Substitutions in a minibinder against human nephrin

Target, an Ig-like C2-type domain of human nephrin: PAQKLWIEGPPEGQKLRAGTRVRLVCLAIGGNPEPSLMWYKDSRTVTESRLPQESRRVHLGSVEKSGSTFSRELVLVTGPSDNQAKFTCKAGQLSASTQLA

Starting minibinder, 93 residues: SDEEDFFGPFEDPEQAFNLALYMLDAYEYVKNSEDEEERRRFRRDLRRFRRQARRFFRKRGLPFEDEDDSDDEEAIVAEARRAARFLRRLLNQ

Co-folded model of the target and the binder:
């Protein structure tokens, strides 16, 4: 199982506006088998947008490996419901969260 | 951010375009949703988007059709589509 899990994103407390492109990256060290790195917004699993011919509101990346580190990005354009929304990444029993400001 | 700082007057055409696309994508997701709270939030957000978009176009002297003030969801979405098409052209200049 993964030994450490964290999220990288906008500086803590950075005020955001609706219509802003935000990149969140979930990172984990270790894991056998490979961690799934599941993304949640508040209580719901994040679903990638279905509009292939335009900029997507939500882009969910594949799990990528670099050395012993696994990562998965989530890129979104902020909308009205994202103000102060809490994003959580989970890998097995580990969980990390960040709240948009 | 407080609500007015987060979803206040639009600052530039790229922001407005991104939000128009957001509303159009969100509409496709929620139009068949059985979650009444989700649908109510969407309608509230959609009306706020329309208000801010009309303010933005007016402030910038951009083309603005007289629009029906109907609360009809489909009519507001159509207006958002027209706004998105215009803003895409503007940003490609």
């Amino acid at each position: 199982p993964a030994q450490k899990l964290w999220i990288e994103g906008p500086p803590e407390g950075q005020k955001l506006r609706a219509g802003t492109r935000v990149r969140l990256v979930c990172l984990a060290i270790g894991g056998n088998p490979e961690p799934s790195l599941m993304w949640y917004k508040d209580s719901r699993t994040v679903t990638e947008s279905r509009l292939p011919q335009e900029s997507r509101r939500v882009h969910l990346g594949s799990v990528e490996k670099s050395g012993s580190t696994f990562s998965r990005e989530l890129v979104l354009v902020t909308g009205p419901s994202d103000n102060q929304a809490k994003f959580t990444c989970k890998a097995g029993q580990l969980s990390a969260s960040t709240q948009l400001a | 951010s407080d609500e007015e700082d987060f979803f206040g007057p639009f600052e530039d055409p790229e922001q407005a375009f991104n939000l128009a696309l957001y509303m159009l994508d969100a509409y496709e997701y929620v139009k068949n949703s059985e979650d009444e709270e989700e649908r109510r939030r969407f309608r509230r957000d959609l009306r706020r988007f329309r208000r801010q978009a009309r303010r933005f176009f007016r402030k910038r002297g951009l083309p603005f059709e007289d629009e029906d003030d109907s609360d009809d969801e489909e009519a507001i979405v159509a207006e958002a589509r027209r706004a998105a098409r215009f803003l895409r052209r503007l940003l490609n200049q």

The site centred on two stretches of the target, Lys15 to Gly19 and Val77 to Asn83, together with target Arg57. In the starting design, Phe6 of binder helix 1 lay against both stretches, while binder Asp5 and Glu11 formed salt bridges with target Lys15 and Arg17, respectively. Binder helix 2 placed Gln15, Asn18 and Leu19 around target Gly19, and extended through Tyr22 and Asp25 to target Arg57.

All structures and changes in binding described here were computed, and none was measured. Every substitution was in the binder, and each variant was compared with the parent sequence, meaning the best design up to that point.

1. Phe6→Trp. The phenylalanine had rested against target Leu16, Arg17, Ala18, Thr78, Gly79, Pro80 and Asn83, with a hydrogen bond between its backbone and that of target Ala18. Predicted binding was improved, and the variant became the parent sequence. Tryptophan kept most of these contacts, reached target Asp82 and hydrogen-bonded to the backbone of target Gly79. Its larger ring and NH donor may have outweighed the loss of the salt bridge from binder Asp5 and of a backbone hydrogen bond from binder Pro9.

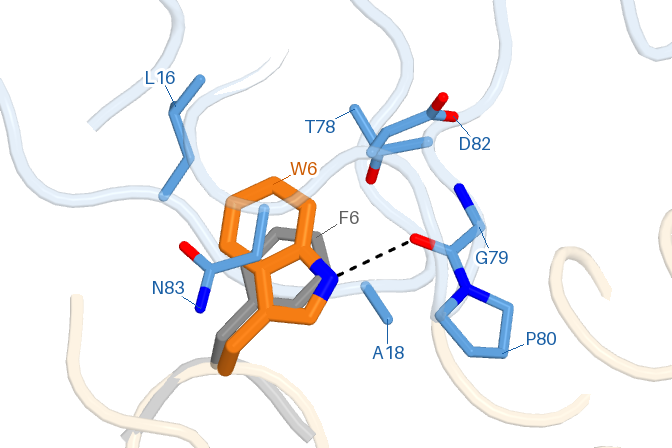
Phe6→Trp among target Leu16, Ala18, Gly79, Pro80, Asp82 and Asn83, with the old side chain gray, the new one orange and target residues blue. In every panel, a dashed line is a polar contact in that particular model; the text follows the consensus of the predictions, so the two can differ.

2. Glu3→Asp + Asp5→Glu + Trp6→Phe + Leu21→Glu. Trp6 had spanned the two main stretches, whereas Glu3 only grazed target Asn83, Asp5 target Leu16 and Arg17, and Leu21 target Ser55. This combination improved predicted binding, and all four substitutions were carried forward. The binder shifted on the target. Glu5 formed a salt bridge with target Lys15, Glu21 made a backbone hydrogen bond with target Arg57, and binder Tyr22 and Asp25 settled against target Gln53. Phe6 resumed its original contacts and Asp3 stayed marginal. A better match to the target's basic residues may have helped, but no substitution was isolated, so this did not show that phenylalanine was preferable to tryptophan.

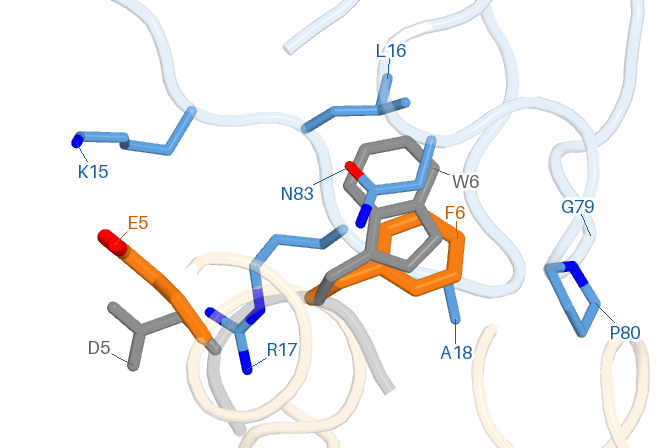
Trp6→Phe and Asp5→Glu beside target Lys15 to Ala18, Gly79, Pro80 and Asn83.

3. Asp3→Gln + Glu5→Asp + Pro9→Tyr + Asp25→Glu. In the parent sequence, Asp3 brushed target Asn83, Glu5 paired with target Lys15, and the backbone of loop residue Pro9 hydrogen-bonded to target Arg17. Asp25 touched target Gln53 and formed salt bridges with target Arg56 and Arg57. Predicted binding was greatly reduced. Gln3 gained hydrogen bonds to target Pro80 and Asn83, and Tyr9 lay against target Arg17, but Asp5 lost the lysine. Glu25 kept its salt bridges while approaching target Glu54. Repulsion there, the lost ion pair or a loop loosened by removing proline could each have contributed.

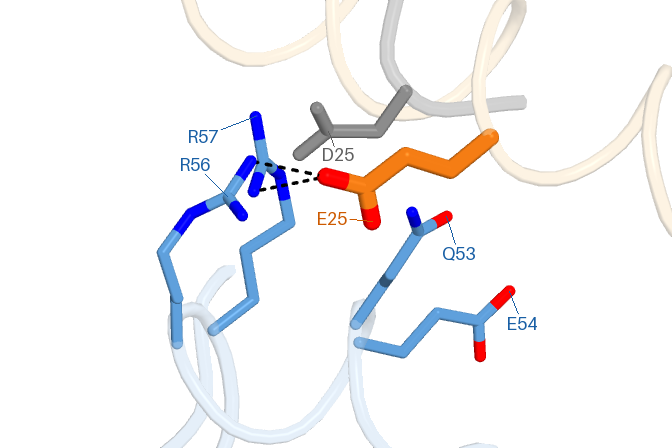
Asp25→Glu with target Gln53, Glu54, Arg56 and Arg57.

4. Gln15→Asp + Ala26→Glu + Arg48→Gln + Asp68→Glu. Gln15 had hydrogen-bonded to the backbone of target Ala18 and touched target Gly19 and Thr20. Ala26 had met target Gln53, while Arg48 in helix 3 and Asp68 in a loop had no lasting contact. The variant showed a large reduction in predicted binding. It could not be placed reliably on the target, so its contacts were unknown. One possible cause was that aspartate is shorter than glutamine and cannot donate a side-chain hydrogen bond to a backbone carbonyl.

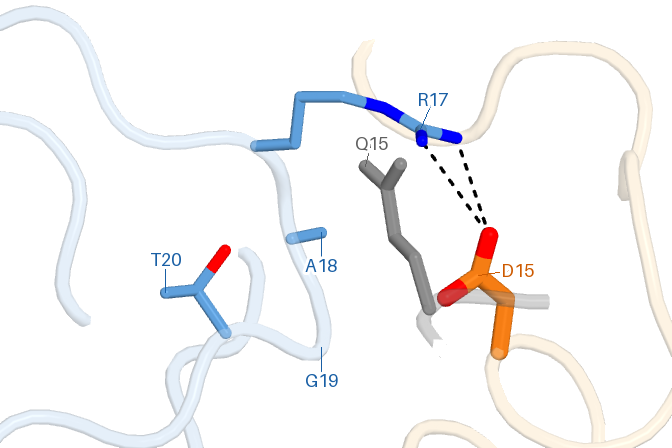
Gln15→Asp with target Arg17, Ala18, Gly19 and Thr20.

5. Ala83→Arg. This alanine sat in binder helix 4 and had no persistent contact with the target. Predicted binding was reduced. The arginine also stayed off the interface, although elsewhere binder Phe7, Glu11 and Leu19 gained packing with target Ala18, Arg17 and Gly19, respectively. The contacts did not explain the result.

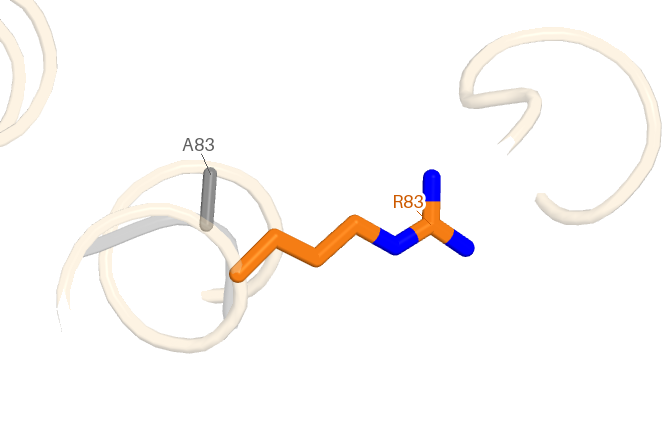
Ala83→Arg, with the old binder laid onto the new pose and no target residue near enough to draw.

6. Glu5→Asp + Ala26→Glu + Arg55→Glu + Glu67→Val. Glu5 had paired with target Lys15 and Ala26 had touched target Gln53. Neither Arg55 in helix 3 nor Glu67 in a loop had consistently met the target. Together, the substitutions sharply reduced predicted binding. Glu26 formed a salt bridge with target Arg50, but Asp5 lost the lysine, and binder Tyr22 and Asp25 no longer lay against target Gln53. The new ion pair may have come at the expense of helix 2 packing, though the four effects could not be separated.

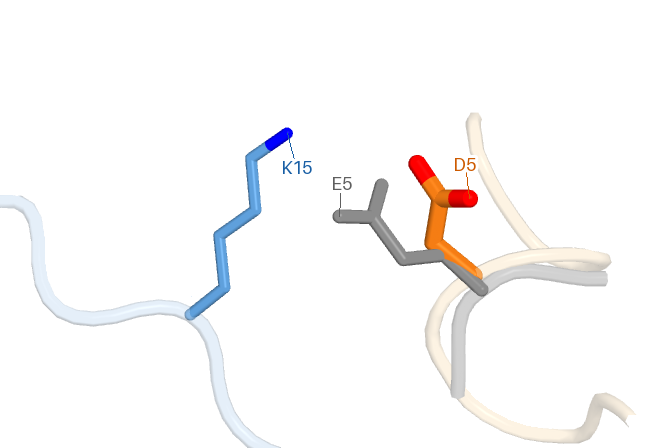
Glu5→Asp with target Lys15.

7. Glu21→Tyr. The glutamate, in helix 2, had made a backbone hydrogen bond with target Arg57. With tyrosine, predicted binding was reduced. The ring leaned on target Ser55 and the hydrogen bond disappeared, as did the packing of binder Gln15 against target Gly19 and Thr20 and of binder Glu5 against target Lys15. An acidic residue probably suited this arginine-bearing edge better than a bulky neutral one.

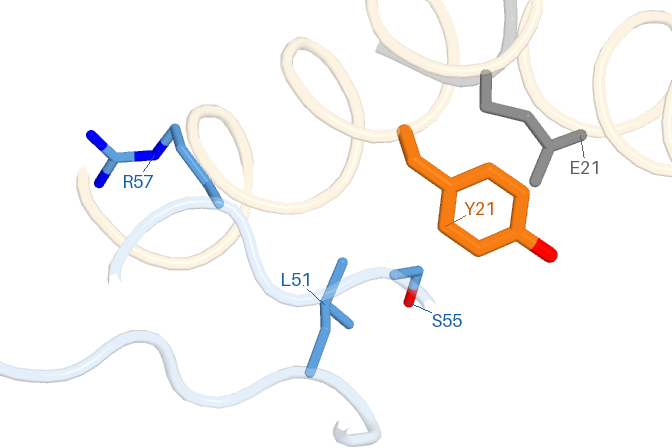
Glu21→Tyr near target Leu51, Ser55 and Arg57.

8. Phe7→Trp + Leu19→Ala + Lys31→Arg. Phe7 in helix 1 had rested on target Pro80. In helix 2, Leu19 had covered target Ala18, and Lys31 had no regular partner. Predicted binding was strongly reduced. Trp7 touched both target Ala18 and Pro80, Ala19 only skimmed target Gly19, and Arg31 remained off the interface. Binder Tyr22 also lost its packing with target Gln53 and Arg57. Removing the leucine plausibly left a gap over the small target residues, although it was not tested alone.

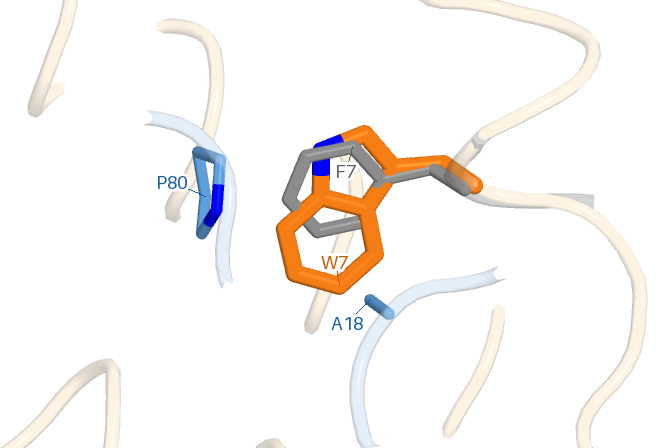
Phe7→Trp beside target Ala18 and Pro80.

9. Asp2→Gln + Tyr22→Phe + Glu38→Phe. Tyr22 had lain against target Gln53, Arg57, Gly79 and Pro80. Asp2 had been in faint contact with target Asn83 and Gln84, as had Glu38 in helix 3 with target Leu51. The result was much reduced predicted binding. Yet Phe22 kept the tyrosine's partners and added target Glu54, and Gln2 and Phe38 packed more fully against theirs. Binder Phe6 did lose target Leu16, but the contacts gave no clear explanation. Removing two acids and a hydroxyl may have worsened the match to a site rich in basic residues.

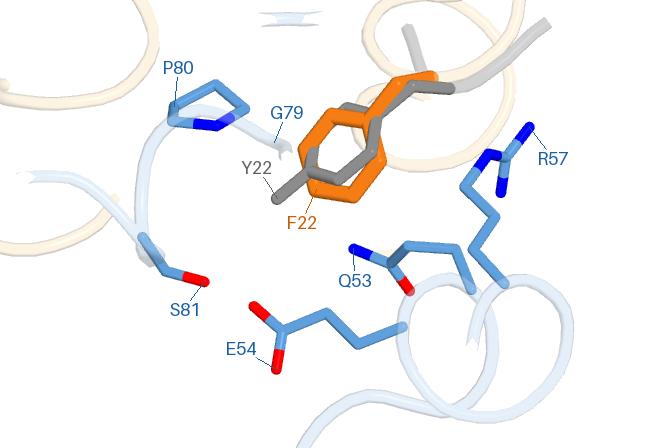
Tyr22→Phe among target Gln53, Glu54, Arg57, Gly79, Pro80 and Ser81.

10. Asn18→Phe. The asparagine had hydrogen-bonded to the backbone of target Gly19 and fitted against that residue and target Val77. This single substitution greatly reduced predicted binding. Phenylalanine additionally reached target Arg57 and Thr78, but the hydrogen bond was gone, and binder Gln15 lost its packing with target Gly19 and Thr20. The position appeared to need a compact polar group that could satisfy the target backbone and let helix 2 sit close.

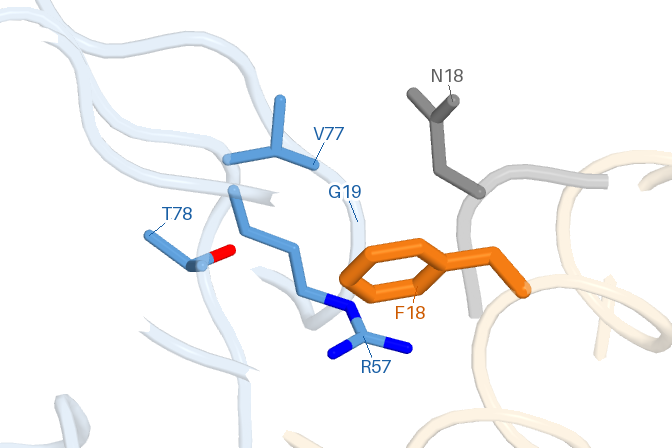
Asn18→Phe with target Gly19, Arg57, Val77 and Thr78.

11. Phe6→Trp + Gly8→Gln + Glu21→Asp + Tyr22→Ala. Phe6 had bridged the two main stretches, and Gly8 in the loop had grazed target Arg17. Glu21 had hydrogen-bonded with target Arg57, and Tyr22 had covered target Gln53, Arg57, Gly79 and Pro80. Predicted binding was reduced by a wide margin. Trp6 made broad contacts, including hydrogen bonds to the backbone of target Gly79 and Pro80, and Gln8 remained peripheral. Asp21 lost the hydrogen bond, while Ala22 touched only target Arg57 and Val77. Since tryptophan had helped in variant 1, the shortened helix 2 side chains were the likelier cause.

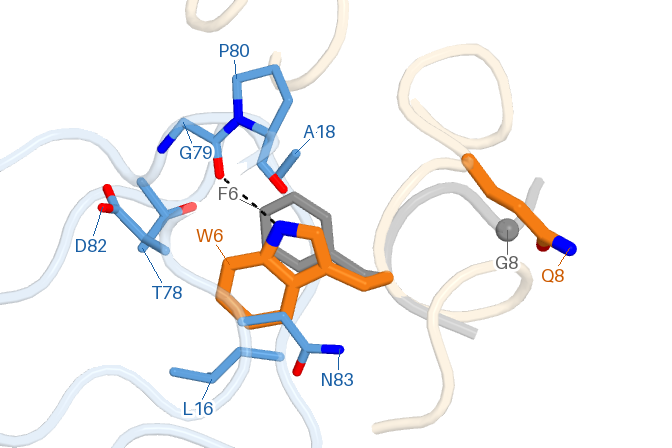
Phe6→Trp and Gly8→Gln with target Leu16, Ala18, Thr78 to Pro80, Asp82 and Asn83.

12. Ala26→Leu. The alanine had sat against target Gln53. Predicted binding was essentially unchanged, and the parent sequence was kept. Leucine met the same residue, while binder Tyr29 lost contact with target Pro52. There seemed to be room for a larger nonpolar side chain, but little more surface for it to bury.

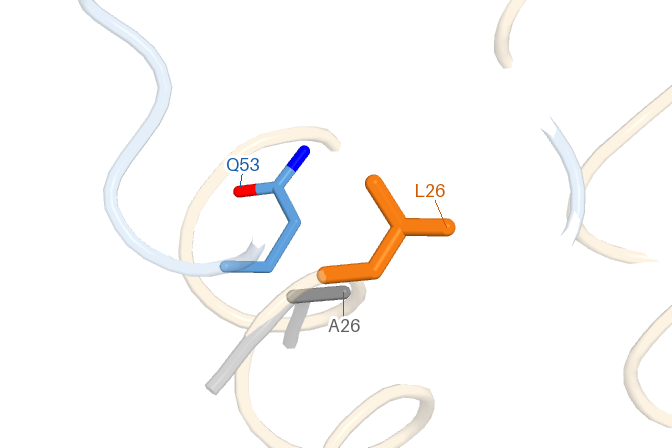
Ala26→Leu beside target Gln53.

13. Phe7→Trp + Lys59→Glu + Ala83→Arg. Phe7 had touched target Pro80, whereas Lys59 in helix 3 and Ala83 in helix 4 had no stable target contact. The variant had improved predicted binding and became the parent sequence. Trp7 stayed on target Pro80, and the other two residues remained off the interface. Binder Phe6 gained a backbone hydrogen bond with target Arg17, and binder Leu19 regained target Gly19. A broader ring over the proline may have helped, but so might the charge reversal at position 59. Ala83→Arg had been unfavorable alone, and Trp7 had been part of the unfavorable variant 8, so the gain could be assigned only to the combination.

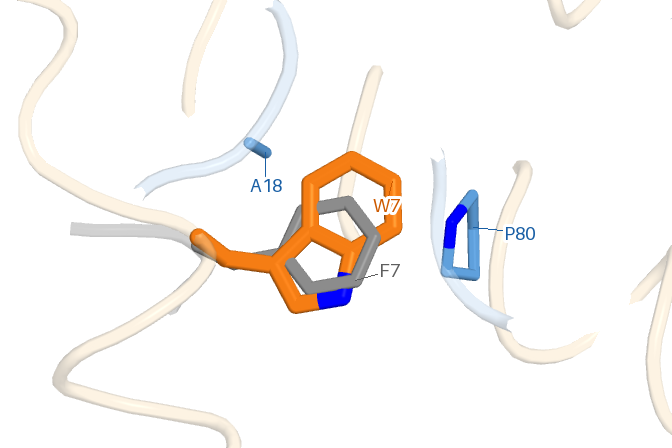
Phe7→Trp with target Ala18 and Pro80.

14. Trp7→Tyr + Gln15→Trp + Leu19→Ile + Ala26→Thr. Trp7 had rested on target Pro80 and Ala26 on target Gln53. Between them, Gln15 and Leu19 had covered target Ala18 to Thr20, with the glutamine hydrogen-bonded to the backbone. Predicted binding was severely reduced, and no dependable arrangement of the complex emerged. Tryptophan may have been too bulky to replace the glutamine, and the β-branched isoleucine and threonine may have suited helix 2 less well, but there were no contacts to check either idea against.

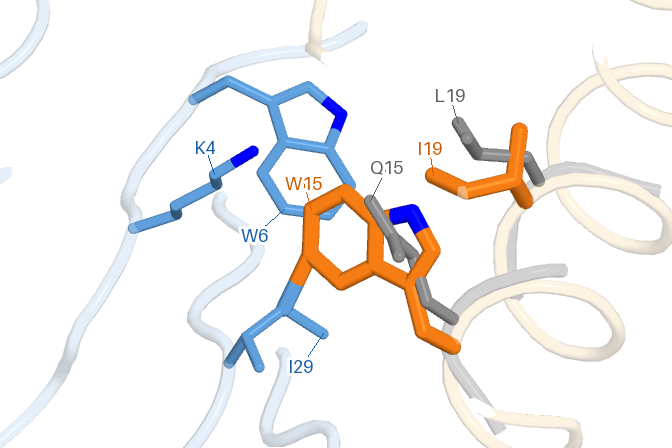
Gln15→Trp and Leu19→Ile with target Lys4, Trp6 and Ile29, the old binder laid onto the new pose.

15. Glu5→Asp. In the current parent sequence, Glu5 lay against target Lys15 and made a backbone hydrogen bond with target Arg17. Shortening it left predicted binding about unchanged, and glutamate was retained. Aspartate kept both contacts and formed a salt bridge with the lysine. Either acid therefore appeared to serve, which suggested that the large reductions in variants 3 and 6 depended on the accompanying substitutions, although those variants had a different parent.

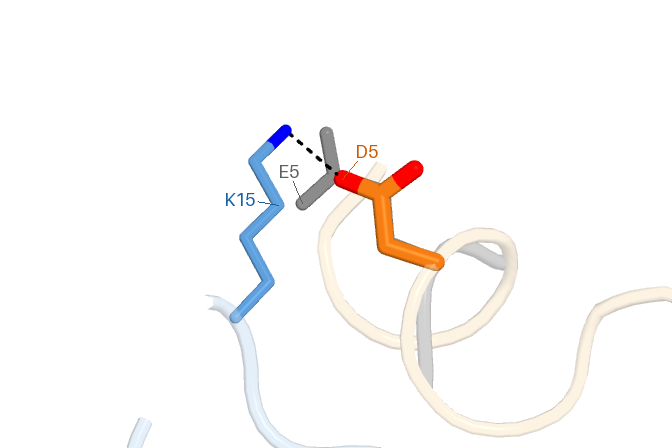
Glu5→Asp beside target Lys15.

The best design overall was variant 13: SDDEEFWGPFEDPEQAFNLAEYMLDAYEYVKNSEDEEERRRFRRDLRRFRRQARRFFRERGLPFEDEDDSDDEEAIVAEARRRARFLRRLLNQ

It differed from the start by Glu3→Asp + Asp5→Glu + Phe7→Trp + Leu21→Glu + Lys59→Glu + Ala83→Arg. Its predicted binding was greatly improved over the starting design, and its interface was modelled with confidence.

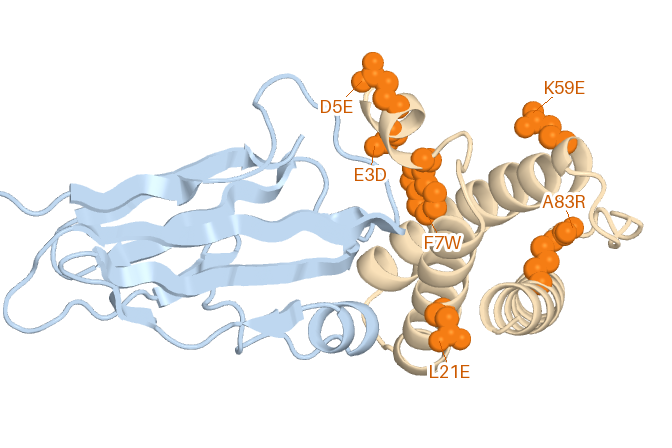
The whole final complex, with the target pale blue, the binder pale orange and side chains that differ from the start as orange spheres.

Against this target, the predictions favored aromatic side chains at binder positions 6, 7 and 22, all around target Pro80. Phenylalanine or tryptophan fitted at position 6, spanning both main stretches, and the best design had tryptophan at 7 and tyrosine at 22. Over target Ala18 and Gly19, the favored arrangement was binder Gln15 and Asn18 hydrogen-bonding to the backbone, with Leu19 providing nonpolar cover, though of these three only Asn18 was tested alone. Acids at binder positions 5, 11, 21 and 25 complemented target Lys15, Arg17, Arg56 and Arg57. Position 5 accepted either acid, and position 26 either alanine or leucine.

The predictions disfavored the aromatic replacements at binder positions 18 and 21. Less directly, the combined variants argued against alanine at 19 or 22, replacing Gln15, and glutamate at 25 or 26. Added contact alone was a poor guide, and the predictions favored keeping the hydrogen bonds to the target backbone and the close fit of helix 2.